# Shaping a Nanobody Against an Mrr-like Domain

The target, a bacterial restriction system protein containing an Mrr-like N-terminal domain: MVTRESMKLWIIACLQQRGGSGWPREVSKYVWDNHEAELKASGDLLYTWQYDIRWAAQQLRNDGVLKPVNGRRDLPWELM

The starting nanobody: EVQLVESGGGLVQPGGSLRLSCAASGFTFSKKYMSWVRQAPGKGLEWVATISPSGSASDYVDSVKGRFTISRDNAKKSLYLQMNSLRAEDTAVYYCAKGYGKLVTDDSRGQGTLVTVSS

The target site comprises helical residues E5, K8, L9, W10, I12, A13, Q16, Q17, N34 and L60, and loop residues G19, G20, V65, K67, E78, L79 and M80. Numbering runs sequentially along each chain, and all mutations are in the binder. Structures and binding changes alike are computed, not measured.

## Trial 1

Is a variant with Y to H at position 33, T to V at 50, S to R at 56 and G to D at 101 predicted to bind more tightly than the starting design?

No; predicted binding is weaker. The mutations span all three binding loops (CDRs), but neither design docks convincingly, so contacts offer no explanation.

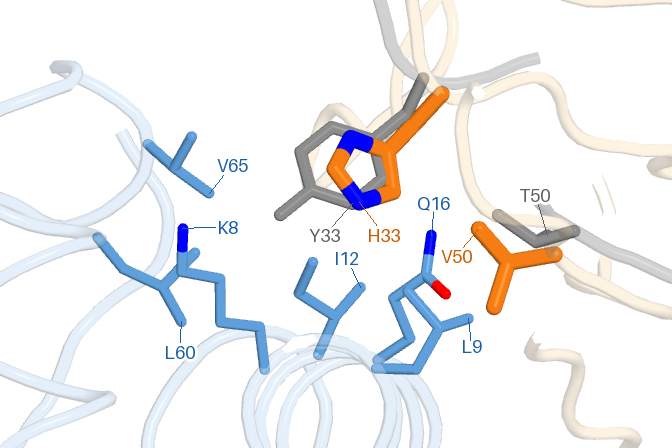
Y to H at 33 and T to V at 50, with old side chains gray, new ones orange and target residues, including L9, I12 and Q16, blue. These views use one predicted model apiece and draw its polar contacts as dashes; some don't hold up in repeat predictions, and the text doesn't count them.

## Trial 2

Would S to Y at position 56 help or hurt the interaction?

Hurt, by prediction. An aromatic ring in CDR2 still leaves the binder without a reliable placement, and the starting design stays.

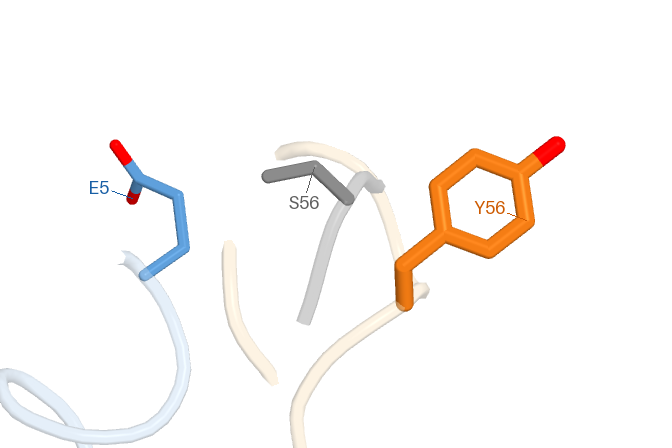
S to Y at 56, with target E5.

## Trial 3

How does G to L at position 99 stack up against the running best?

Ahead of it in predicted binding, so the mutation is kept. The binder now has a defined pose, with CDR3's L99 resting against target I12 and Q16. Leucine probably supplies a nonpolar anchor that glycine lacks, and may also steady the loop.

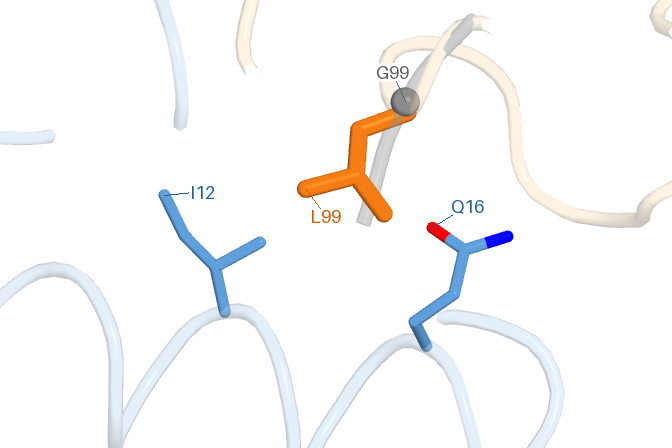
G to L at 99, with target I12 and Q16 and the earlier binder laid onto the variant's pose.

## Trial 4

Does pairing S to T at position 58 with G to I at 101 improve binding, or is it a liability?

It improves modelled binding, and both carry forward. Position 58 in CDR2 only brushes target L9 either way. In CDR3, G101 grazes target L79 and M80, whereas I101 packs against Q16. Binder A57 and L99 also gain contact with target L9 and V65, respectively. Added packing plausibly helps, though neither mutation is isolated.

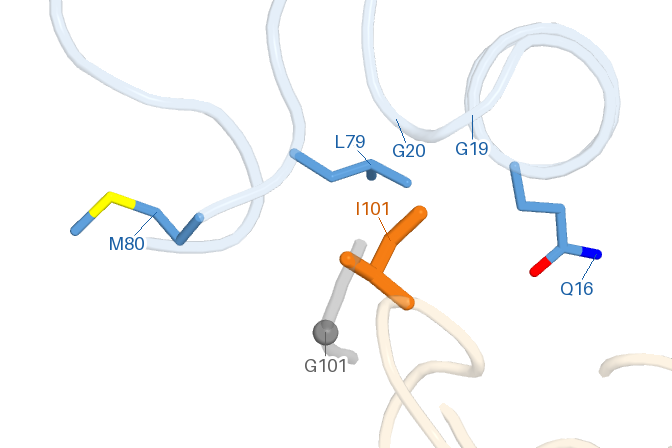
G to I at 101, with target Q16, L79 and M80.

## Trial 5

Does the variant with Y to S at position 100 bind more tightly in the model than the running best?

No; computed binding is weaker. This CDR3 residue trades a faint contact with target Q16 for a faint one with L79, which does little to explain the loss.

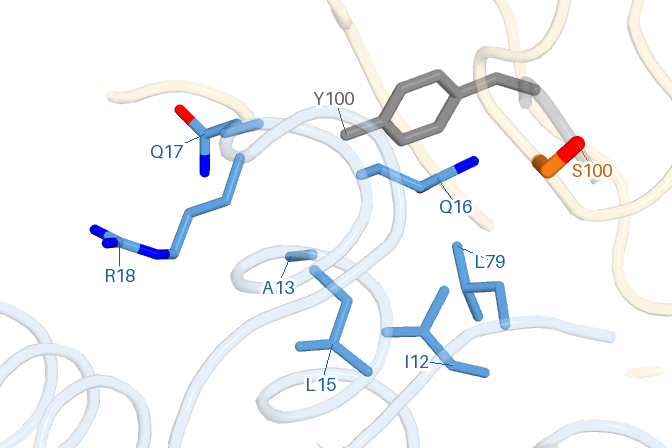
Y to S at 100, with target I12, Q16 and L79.

## Trial 6

Would T to L at position 58 with I to S at 101 help or hurt?

Hurt, and the predicted loss is large. The binder no longer docks reliably. Small, polar serine may be unable to replace I101 against target Q16, but the bulkier residue at 58, previously near L9, could share the blame.

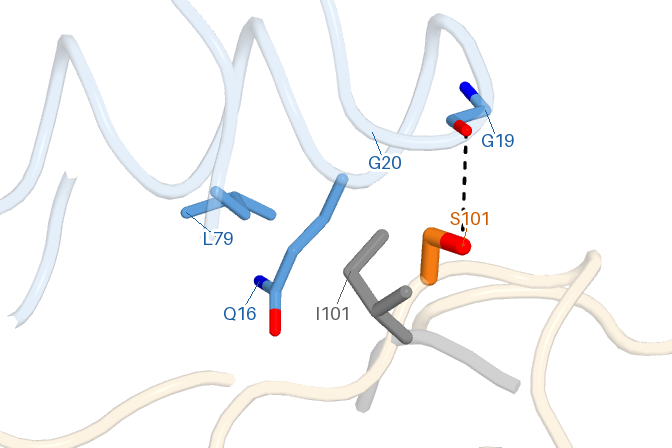
I to S at 101, with target Q16, G20 and L79.

## Trial 7

How does combining T to S at position 58, L to G at 99, I to G at 101 and V to I at 104 compare with the running best?

Far behind it in predicted binding. This is the starting sequence except at 104, where valine has no lasting target contact. It again lacks a credible pose, probably because it gives up L99's packing against target I12 and V65 and I101's against Q16.

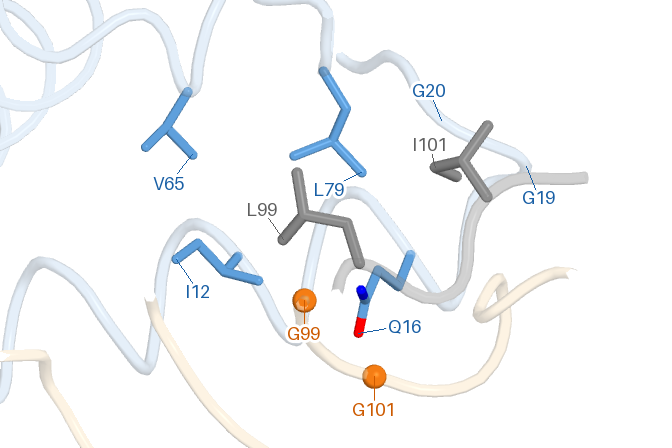
L to G at 99 and I to G at 101, with target I12, Q16 and V65.

## Trial 8

Does Y to R at position 100 improve binding, or is it a liability?

It's a predicted liability. Arginine skims target Q16, as tyrosine does, and just reaches M80, while binder L99 loses its packing against V65. The new charge apparently earns little in return.

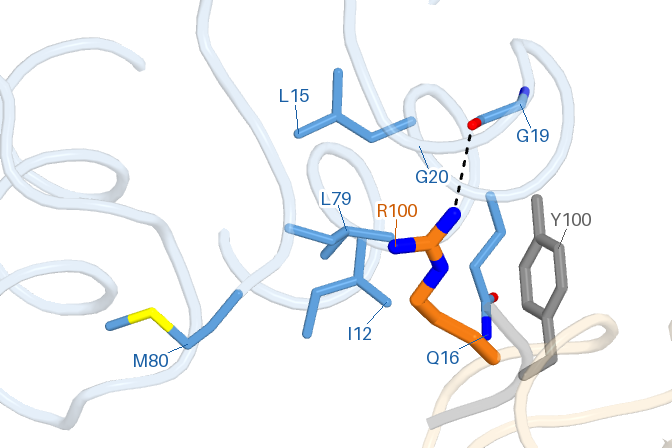
Y to R at 100, with target Q16 and M80.

## Trial 9

Is the variant with V to Y at position 104 expected to bind more tightly than the running best?

No, predicted binding is essentially unchanged, and valine stays. Neither CDR3 side chain holds a steady target contact. Binder L99 shifts from target V65 to Q16, while I101 loses its packing against Q16.

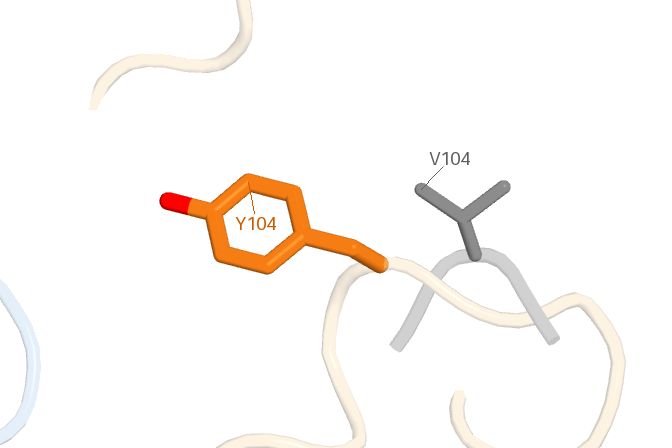
V to Y at 104, with no target residue close enough to draw.

## Trial 10

Would Y to V at position 33 with Y to L at 100 help or hurt?

Hurt badly, in the model, leaving no dependable pose. Y33 in CDR1 lies against a hydrophobic patch of target L9, I12, L60 and V65, whereas Y100 merely grazes Q16. Valine may be too short to cover that patch, although the two effects cannot be separated.

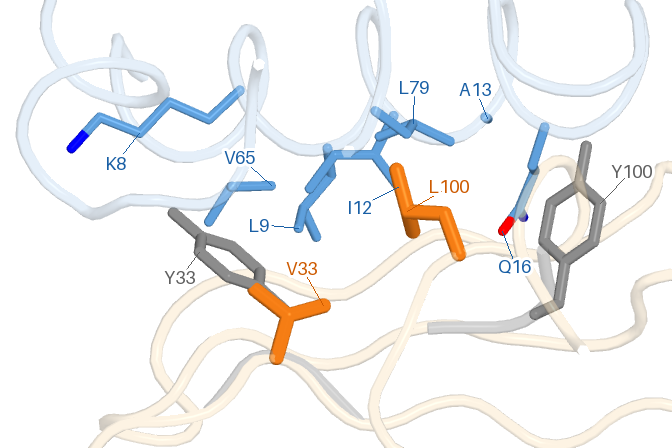
Y to V at 33 and Y to L at 100, laid onto the earlier pose, with target L9, I12, Q16 and V65.

## Trial 11

How does Y to L at position 33 with S to G at 35 stack up against the running best?

Far behind it in computed binding, with docking again uncertain. Leucine is hydrophobic but may fit the patch less well than a broad, flat ring. Glycine could also loosen CDR1 at 35, where serine lightly touches target Q16.

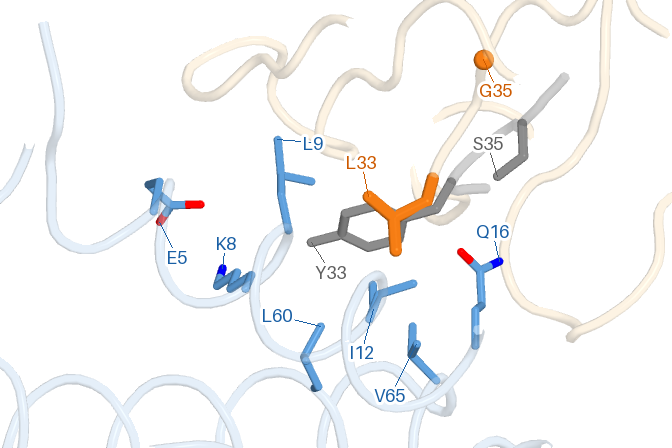
Y to L at 33 and S to G at 35, with target L9, I12, Q16, L60 and V65.

## Trial 12

Does combining S to T at position 35, S to N at 52, V to Y at 104 and D to S at 107 improve binding, or is it a liability?

It improves predicted binding, and all four are kept. In CDR2, S52's slight contact with target L9 gives way to a hydrogen bond from N52 to E5, whose carboxylate suits an amide donor. Position 35 still only brushes Q16, and 104 and 107 in CDR3 still lack steady contacts. Binder Y100 gains a backbone hydrogen bond to Q16, while L99 leaves V65. The new bonds may explain the gain, but no single mutation can claim it.

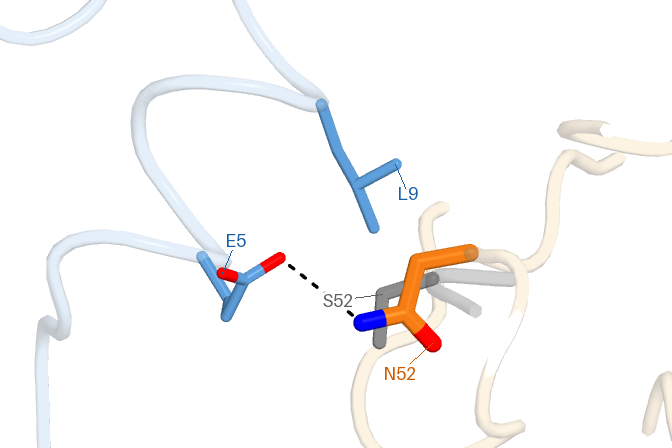
S to N at 52, with target E5 and L9.

## Trial 13

Does Y to S at position 100 give tighter predicted binding than the running best?

Yes, far tighter in the model, and it carries forward. Y100's packing and backbone bond with target Q16 are replaced by a hydrogen bond from S100 to the backbone of M80. The binder's framework W47 now packs against and hydrogen bonds to Q16, and T50 meets target L9.

The same mutation loses in trial 5, so context matters. With trial 12's mutations present, the smaller residue may let the interface settle differently.

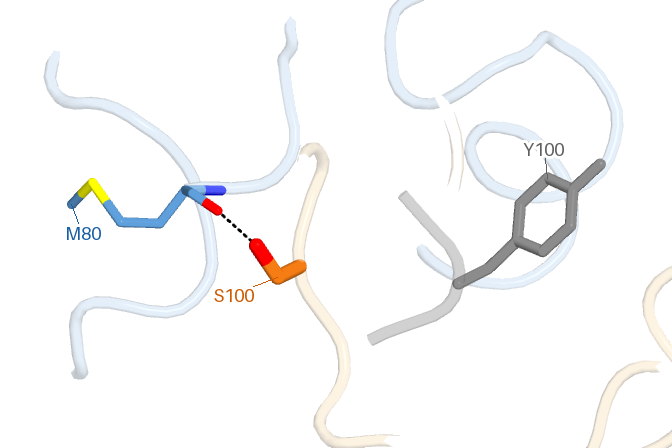
Y to S at 100, with target M80 and the earlier binder laid onto the variant's pose.

## Trial 14

Would Y to I at position 33 help or hurt?

Hurt, by a wide predicted margin. Where tyrosine covers target L9, I12, L60 and V65, isoleucine scarcely reaches L9 and I12. The pose shifts, binder T35 and W47 lose their hydrogen bonds to Q16, and W47 loses its packing there. This lone mutation suggests that tyrosine's size and shape position the wider interface.

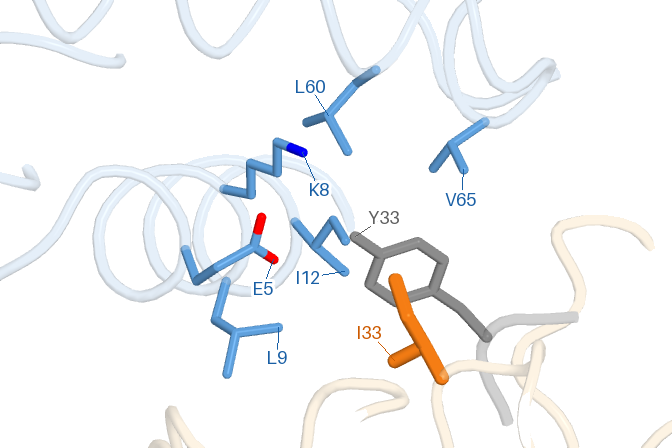
Y to I at 33, with target L9, I12, L60 and V65.

## Trial 15

How does A to V at position 57 compare with the running best?

Roughly level in predicted binding, so alanine stays. Valine keeps this CDR2 position against target E5 and adds L9, but the extra contact brings no clear benefit.

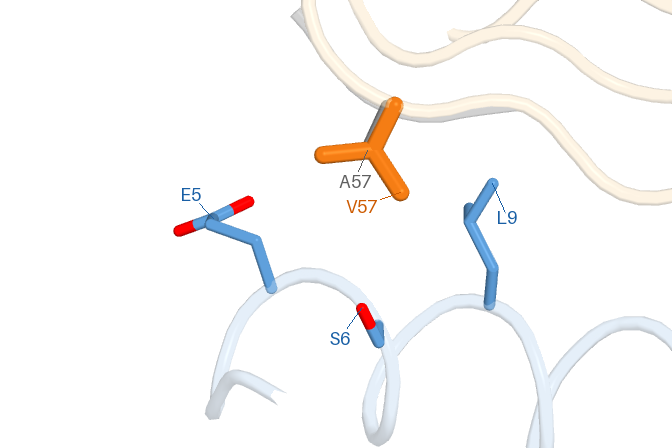
A to V at 57, with target E5, S6 and L9.

## Trial 16

Does I to T at position 101 improve binding, or is it a liability?

It's a severe predicted liability. In the running best, I101 lies against target G20 and L79 and forms a backbone-to-backbone hydrogen bond with M80. Threonine only grazes M80. Binder L103 gains packing against Q16, but W47 and Y104 lose their hydrogen bonds to Q16, and S100 its bond to M80. Isoleucine's nonpolar bulk probably holds CDR3 where these bonds can form.

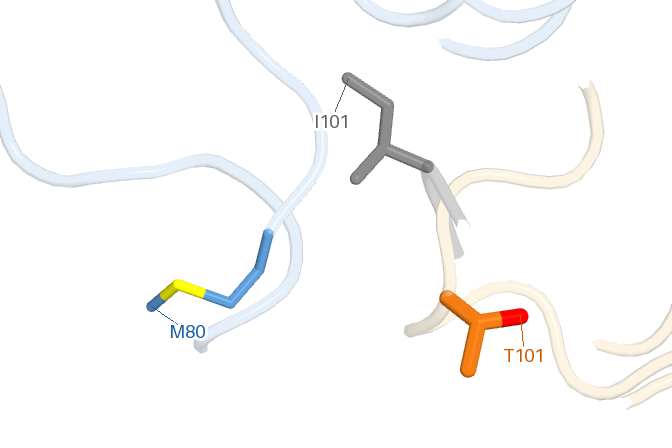
I to T at 101, with target M80 and the earlier binder laid onto the variant's pose.

## What the target wants

The best design comes from trial 13 and has a confidently modelled interface, with predicted binding far above the start: EVQLVESGGGLVQPGGSLRLSCAASGFTFSKKYMTWVRQAPGKGLEWVATINPSGSATDYVDSVKGRFTISRDNAKKSLYLQMNSLRAEDTAVYYCAKLSIKLYTDSSRGQGTLVTVSS

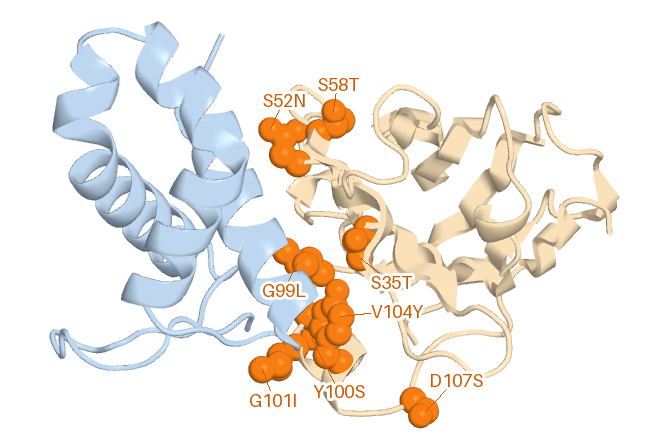
The final complex, with the target pale blue, the binder pale orange and side chains that differ from the start as orange spheres.

The predictions favor tyrosine at binder position 33, covering target L9, I12, L60 and V65. They also favor sizeable nonpolar side chains in CDR3: L99 against target I12, Q16 and L79, and I101 against G20 and L79.

Polar partners surround these anchors. Binder T35, W47, T50 and Y104 hydrogen bond to target Q16, and N52 to E5. A small hydroxyl side chain at 100 bonds to the backbone of target M80, but is favored only once T35, N52, Y104 and S107 have been added as a group.

The predictions argue against aliphatic replacements at 33, glycine at 99, and glycine or small polar residues at 101.